Scientist: The target is a bacterial dehydrogenase, or possibly one domain of it: MVFISSESARNIPADMIHYGVTKTAQLSLARGLAKYVAGSGVTVNSVLPGPTISDGFAEMLKDDVAKTGKSLEELAKAFVMTHRPSSVIQRAASVEEVANMVVYVCSPQASATSGAALRVDGGVVDDIL

The starting design is a 63-residue minibinder: GIYLIKDGNTFIVLVFEDGVLKSPVFVDNDESLAKAVAEKLSDYVKSVSSDDDDYDVQYINLN

Predicted structure:
């Protein structure tokens, strides 16, 4: 079982407090459910993406793409470096990169991972954990 | 089979194997991510399955 949360569950944006609250609540829910099913062989985790080139993110940048002639990836990188300067990969992730983490966590190979909040945020959360 | 269920702004990916629910994924307000997860789970299950079951993603909209 996997809940898609966000790096904003840990680094709550001051202009999106309610979003951060809902995303942190998902971490608590996933942790509680992991404990509730303890010993069953069912794992429960949260996955925390950072900036990700979703359809919504692409739509937000589409006017700037048309105006500047720059690629979506170029503009998404600039957005990340402006608003998430702690990013280690220094770009937005693709939805495919986030999905790869989710598929791994769902697989039998991740059977020892439960009750965890797992980052796939490109290092945006400025902490070791 | 594999199901991507849309209910308003919430997306749920369900995997059923022999009538048993496996590995549900809850995605809030991100359809493109939910689709990517569903399709990659389909690809994974097809790659490790030895049976002839169809694990193509089935899309369900509840609204």
């Amino acid at each position: 079982m996997v809940f898609i949360s966000s790096e904003s569950a840990r680094n709550i944006p001051a202009d999106m407090i309610h979003y951060g609250v809902t995303k942190t609540a998902q971490l608590s829910l996933a942790r509680g459910l992991a404990k509730y099913v303890a010993g069953s062989g069912v794992t429960v985790n949260s996955v925390l993406p950072g900036p990700t080139i979703s359809d919504g993110f692409a739509e937000m940048l589409k006017d700037d793409v048309a105006k500047t002639g720059k690629s979506l990836e170029e503009l998404a990188k600039a957005f990340v470096m402006t608003h998430r300067p702690s990013s280690v990969i220094q770009r937005a992730a693709s939805v495919e990169e986030v999905a790869n983490m989710v598929v791994y966590v769902c697989s039998p190979q991740a059977s020892a991972t439960s009750g965890a909040a797992l980052r796939v945020d490109g290092g945006v959360v400025d902490d070791i954990l | 089979g594999i199901y991507l269920i849309k209910d308003g702004n919430t997306f749920i990916v369900l995997v059923f194997e022999d009538g048993v629910l496996k590995s549900p994924v809850f995605v809030d307000n991100d359809e493109s991510l939910a689709k990517a997860v569903a399709e990659k789970l389909s690809d994974y299950v097809k790659s490790v399955s030895s049976d002839d079951d169809d694990y193509d993603v089935q899309y369900i909209n509840l609204n």

How does it sit on the target?

Colleague: The binder's third strand pairs with a target strand, with backbone hydrogen bonds from P24 and F26 to target V2 and I4. The binder's helix lies against a largely hydrophobic target helix, setting L33, A36, V37, L41 and Y44 along target V95, V98, A99, V102 and V103. Binder K40 adds a salt bridge to target E96 and a hydrogen bond to target N100. All structures and binding changes here come from computation, not measurement.

Scientist: Call the best design at any point the parent. The first trial is D30->N/A36->S/Y44->L. Loop residue D30 grazes target S54, while on the helix A36 rests on target V95 and Y44 on target V103 and S107. Is this a gain in affinity?

Colleague: No, predicted affinity falls, and the parent stays. The variant has no reliable bound pose, and the loss cannot be assigned to any one edit.

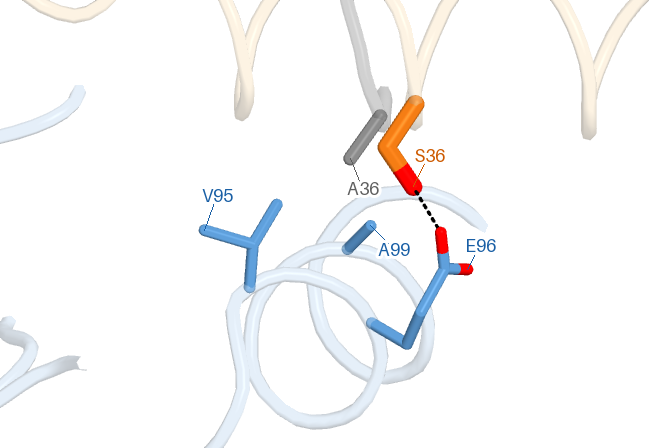
A36->S near target V95, E96 and A99, with the old side chain gray, the new one orange and target residues blue. Dashes in these pictures mark polar contacts in a single prediction; the description keeps to bonds found in a majority of the models.

Scientist: Does D30->L alone, at that light contact with target S54, impair binding?

Colleague: Yes, predicted binding is severely impaired, with no convincing pose. So faint a contact does not explain the drop, though leucine may be a poor fit for a loop that prefers a polar residue.

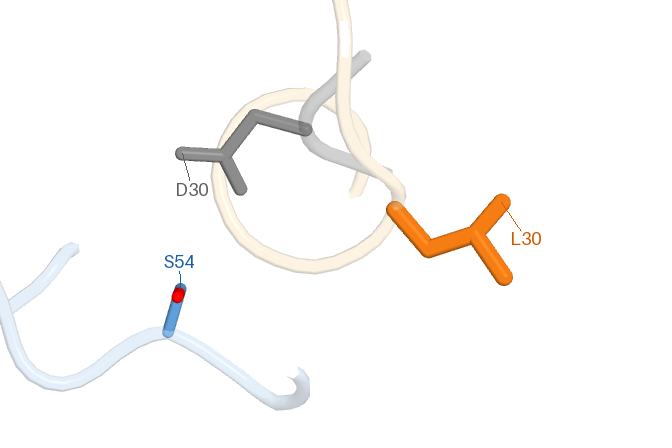
D30->L near target S54, with the variant laid onto the parent's pose.

Scientist: S32, on the binder's helix, touches target S54 and D55 and hydrogen-bonds to the latter's backbone. Where does S32->K stand relative to the parent?

Colleague: About level in the prediction, so it is not kept. Lysine bonds to the backbone of target I53 instead and also reaches target V95, while binder K40 loses its salt bridge. The position seems to have room for a long polar side chain.

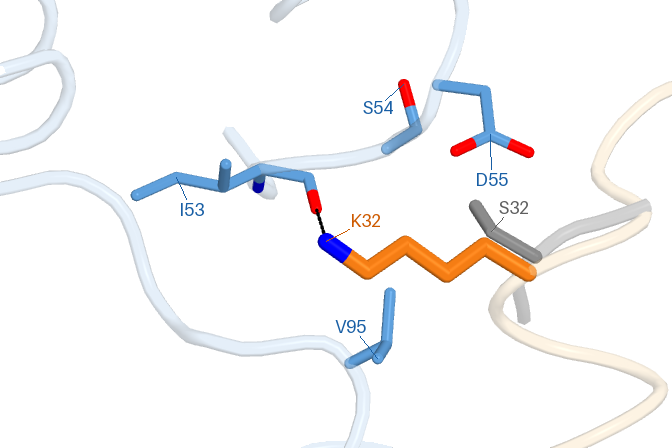
S32->K with target I53, S54, D55 and V95.

Scientist: Next is F26->L/L33->F/A36->G. F26 lies against target M1 and F3, L33 against target V95 and V98, and A36 against the same V95. Does this leave binding intact?

Colleague: No, computed binding is far weaker, and no clear pose emerges. Losing a ring on the strand, crowding the helix interface and loosening the helix with glycine are all plausible causes, but they cannot be separated.

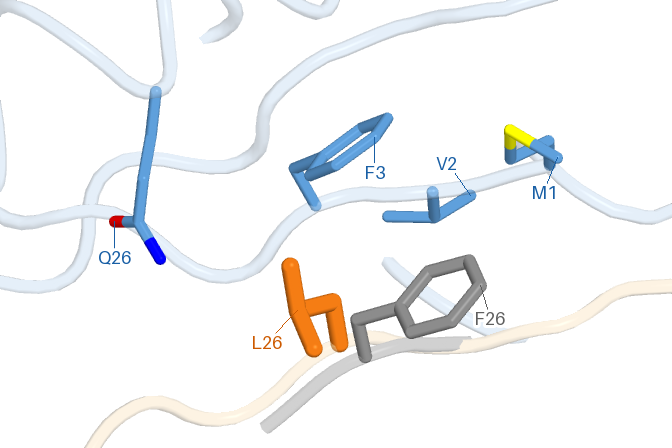
F26->L with target M1, V2, F3 and Q26.

Scientist: D28, on the pairing strand, only brushes target K23 and Q26. Is D28->E predicted to bind more strongly?

Colleague: No, it appears comparable, and the parent stands. Glutamate brushes the same residues, and binder S32 loses contact with target S54. Keeping the same charge at the rim probably changes little.

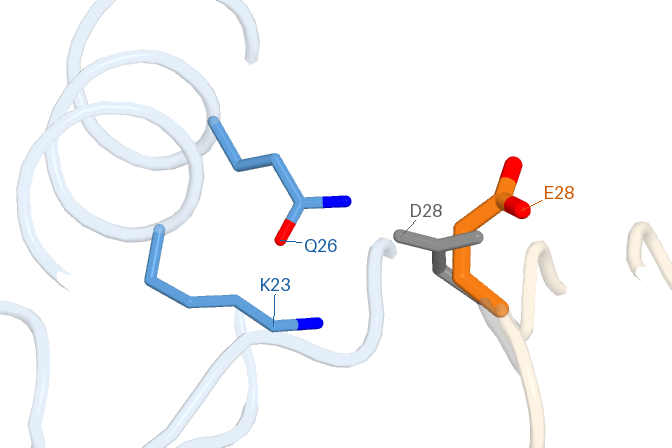
D28->E beside target K23 and Q26.

Scientist: On that strand, S23 touches target C106 and hydrogen-bonds to its backbone. Does S23->I gain affinity?

Colleague: No, predicted affinity is essentially unchanged, and the edit is dropped. Isoleucine still touches target C106 but has no hydroxyl for the hydrogen bond, and binder K40's salt bridge also goes. Neither polar link seems essential.

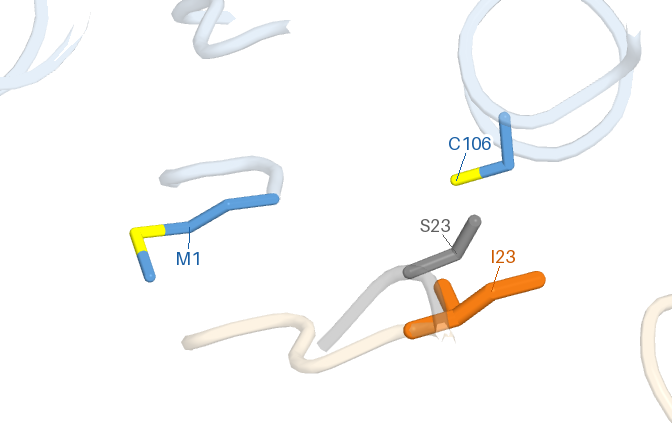
S23->I beside target M1 and C106.

Scientist: V27, also on the strand, sits against target I4. Does V27->W impair binding?

Colleague: Yes, modelled binding is impaired, and the pose becomes uncertain. Valine is compact and suits a strand, whereas tryptophan is probably too large for this space.

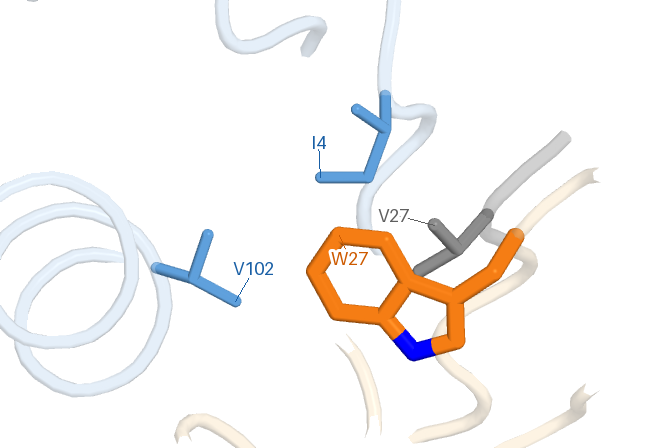
V27->W with target I4 and V102.

Scientist: F26->K/D30->E/L41->Q changes the ring on target M1 and F3, the loop residue near target S54, and the helix leucine on target V103. Where does it stand against the parent?

Colleague: Far behind in predicted binding, without a dependable pose. Two hydrophobic contact residues become charged or polar, which could make them costly to bury, though no edit is isolated here.

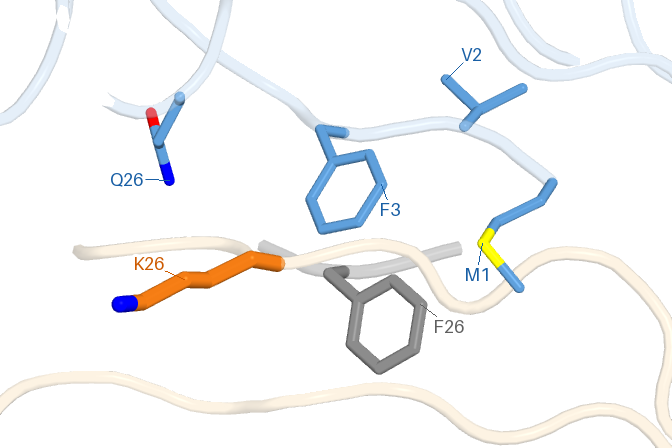
F26->K near target M1, V2, F3 and Q26, with the variant laid onto the parent's pose.

Scientist: Binder S23, A36 and L41 touch target C106, V95 and V103, respectively. Does S23->Y/A36->Y/L41->Y leave binding intact?

Colleague: No, it is predicted to weaken binding greatly, and the binder cannot be placed with confidence. Three large rings may be more than these closely fitted surfaces can hold.

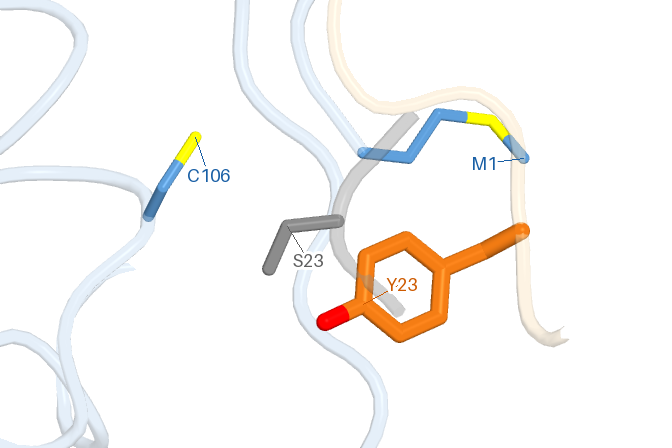
S23->Y near target M1 and C106, with the variant laid onto the parent's pose.

Scientist: I12, on the binder's second strand, makes no consistent contact with the target. Is I12->Q predicted to bind more strongly?

Colleague: Yes, it appears to, and this variant becomes the parent. Glutamine makes no consistent contact either, while binder S32 loses touch with target S54 and binder K40 loses its salt bridge. The contacts do not explain the gain.

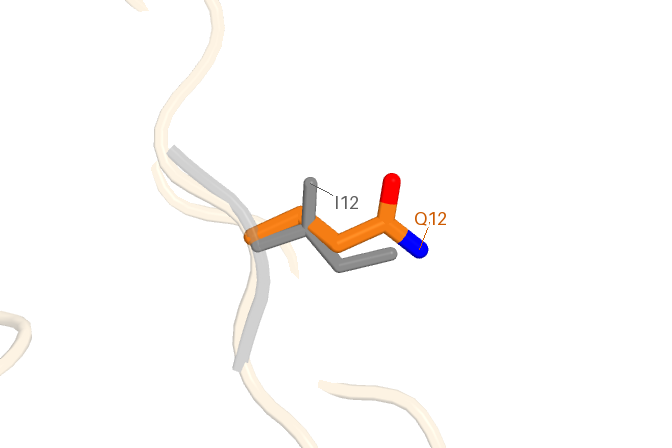
I12->Q, with no target residue close enough to draw.

Scientist: On that parent comes V37->I/E39->R/D52->P. Helix residue V37 meets target A99 and V102, while E39 on the helix and D52 in a loop have no regular target partner. Is this a gain in affinity?

Colleague: Yes, predicted affinity improves, and all three edits carry forward. I37 keeps valine's contacts and reaches target I4, and R39 forms a salt bridge with target E96. An extra carbon may fill a hydrophobic gap, and the charge reversal suits an acidic neighbor. P52 has no lasting target contact, and each edit's share is unknown.

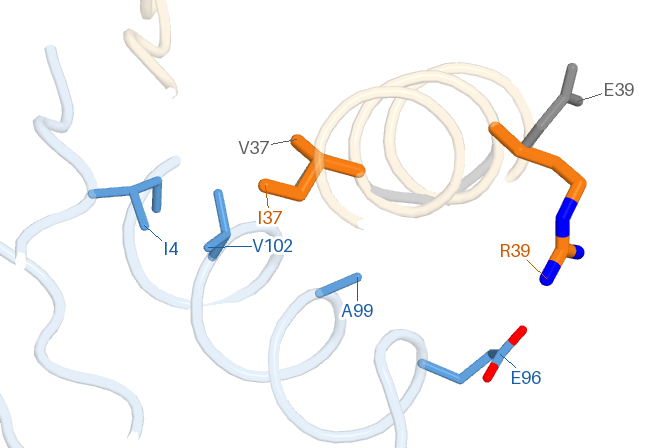
V37->I and E39->R with target I4, E96, A99 and V102.

Scientist: Binder F26 covers target M1 and F3, with its backbone bonded to target V2 and I4. Does F26->Y impair binding?

Colleague: No, predicted binding is left intact, though the edit is not adopted. Tyrosine keeps all those contacts, which suggests that the ring does the packing and the hydroxyl adds little.

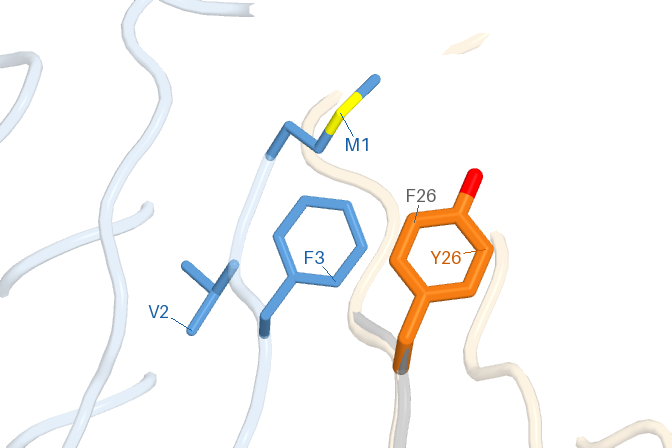
F26->Y with target M1, V2 and F3.

Scientist: Back at the loop residue that grazes target S54, where does D30->S stand?

Colleague: Level with the parent in the prediction, so D30 stays. Serine lightly touches target S54 and D55. Binder D28 gains a salt bridge to target K23 and binder S32 a hydrogen bond to target D55, but binder E31 moves near that same negative charge. These effects may cancel, and the loop seems to accept a small polar residue more readily than leucine.

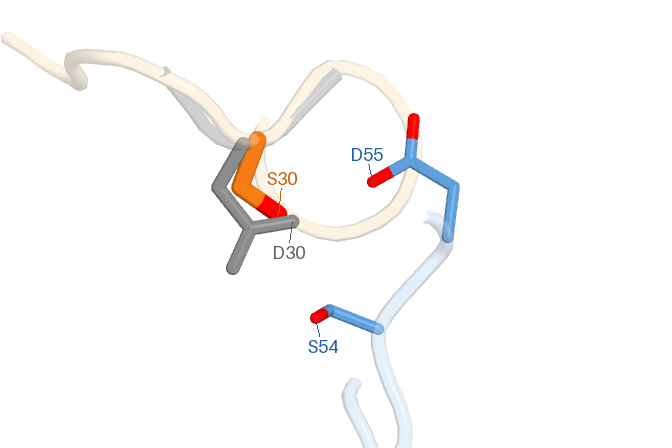
D30->S beside target S54 and D55.

Scientist: Y44 on the binder's helix lies across target V103 and S107. Does Y44->I leave binding intact?

Colleague: No, computed binding weakens. Isoleucine keeps target V103 but misses S107, and binder L41 loses a contact it has in the parent with target C106. New contacts from binder L33 to target A99 and binder K40 to target V103 apparently do not make up for the shorter reach.

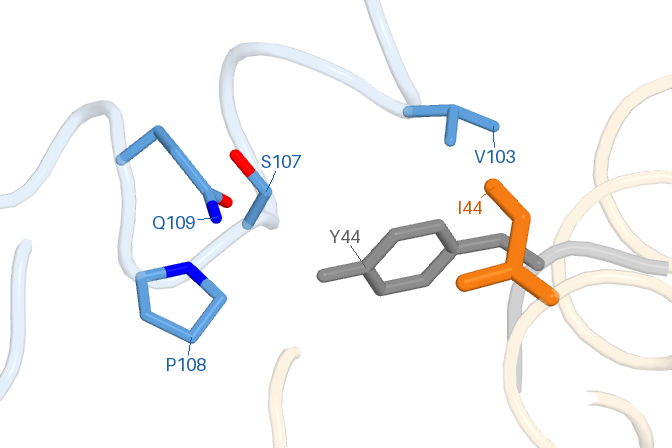
Y44->I with target V103, S107, P108 and Q109.

Scientist: In the parent, S32 touches and hydrogen-bonds to target D55, A36 meets target V95, and Y44 spans target V103 and S107. Is S32->Q/A36->V/Y44->L predicted to bind more strongly?

Colleague: No, it appears comparable, and the parent stays. Q32 keeps the backbone bond and adds target S54 and V95, and V36 adds target E96 and A99, but L44 only skims target V103. Neighboring contacts shift both ways. Gains at one end of the helix may offset losses at the other.

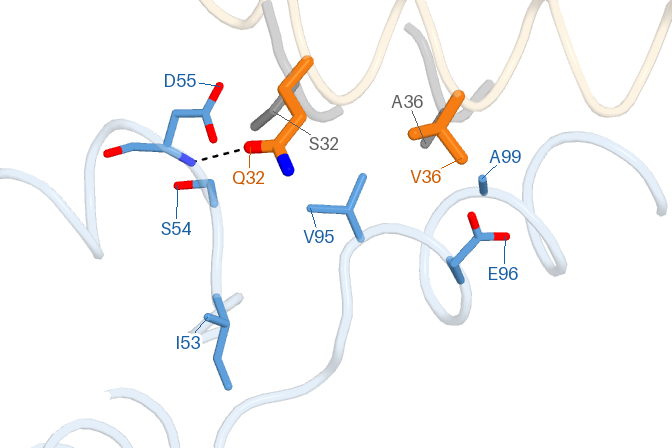
S32->Q and A36->V with target I53, S54, D55, V95, E96 and A99.

Scientist: A36->Y on its own replaces the methyl group resting on target V95. Does it gain affinity?

Colleague: No, it sharply reduces predicted affinity. Tyrosine touches target V95 and E96 and even hydrogen-bonds to the latter, while binder K40 stops packing against target N100. The ring may disturb how the helices meet, despite its added contacts.

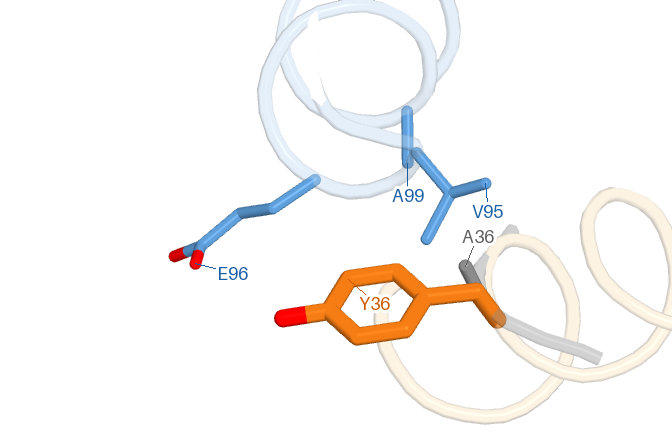
A36->Y with target V95, E96 and A99.

Scientist: Does A36->W, at the same contact with target V95, impair binding?

Colleague: Yes, modelled binding is impaired, so alanine stays. Tryptophan lies against target V95 and E96, and binder K40 again loses its packing with target N100. A large ring seems unsuitable here, although size alone cannot explain why tyrosine fares worse.

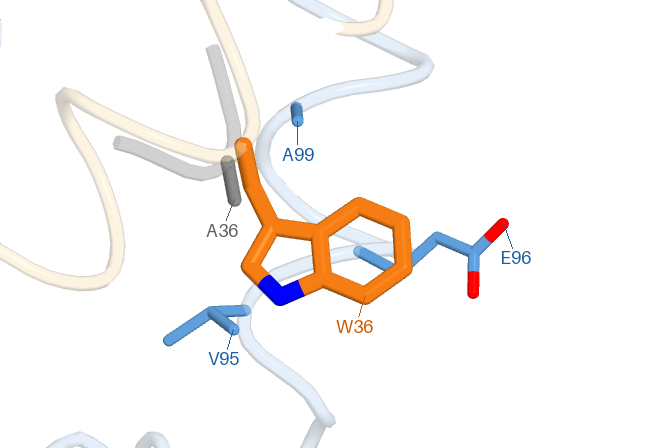
A36->W with target V95, E96 and A99.

Scientist: P24, in the pairing strand, touches target M1 and shares a backbone hydrogen bond with target V2. Where does P24->I stand against the parent?

Colleague: Ahead in predicted binding, and it is kept. Isoleucine makes the same contacts, while binder S23 loses its hydrogen bond to target C106 and binder K40 its packing against target N100. The contacts offer no explanation, but a beta-branched residue generally suits a strand better than proline and may steady this one.

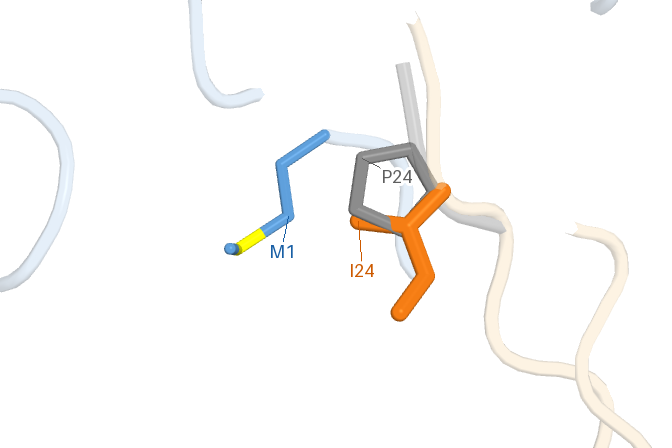
P24->I beside target M1.

Scientist: Which design is best overall?

Colleague: The one carrying I12->Q/P24->I/V37->I/E39->R/D52->P. It is predicted to bind far better than the start, with a confidently modelled interface. Its sequence is: GIYLIKDGNTFQVLVFEDGVLKSIVFVDNDESLAKAIARKLSDYVKSVSSDPDDYDVQYINLN

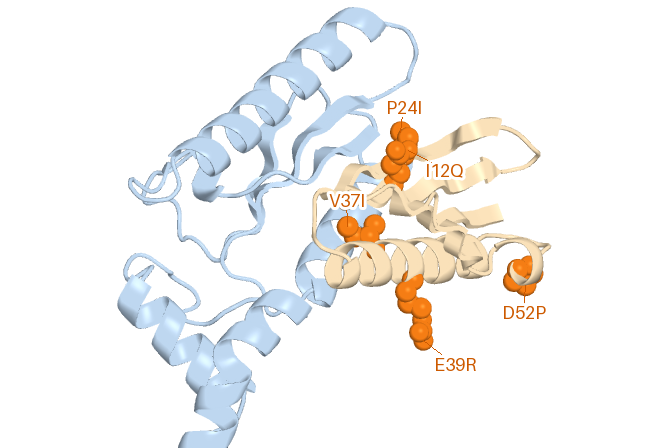
The final complex, with the target pale blue, the binder pale orange and side chains that differ from the start as orange spheres.

Scientist: What does this target want from a binder?

Colleague: The predictions favor a strand that pairs with target V2 and I4 and presents hydrophobic side chains: isoleucine over proline at binder position 24, valines at 25 and 27, and phenylalanine or tyrosine at 26 to cover target M1 and F3.

Beside it, they favor a helix fitted closely to the target surface from V95 to S107. That means leucines at binder positions 33 and 41, a small residue at 36, and tyrosine at 44 for its reach. Isoleucine at 37 and an arginine at 39 facing target E96 are favored as part of a joint change with D52->P. Binder K40 retains its hydrogen bond to target N100, though its salt bridge appears dispensable. The rim is more forgiving, with position 32 accepting longer polar residues and 23 accepting isoleucine. Away from the interface, glutamine is favored at 12 for reasons that remain unclear.

The predictions argue against large rings at binder positions 27 and 36, leucine at 30 and isoleucine at 44. They also disfavor the combinations that remove the ring at 26 or replace leucine at 33 or 41. Throughout, extra contacts alone are no guarantee of stronger predicted binding.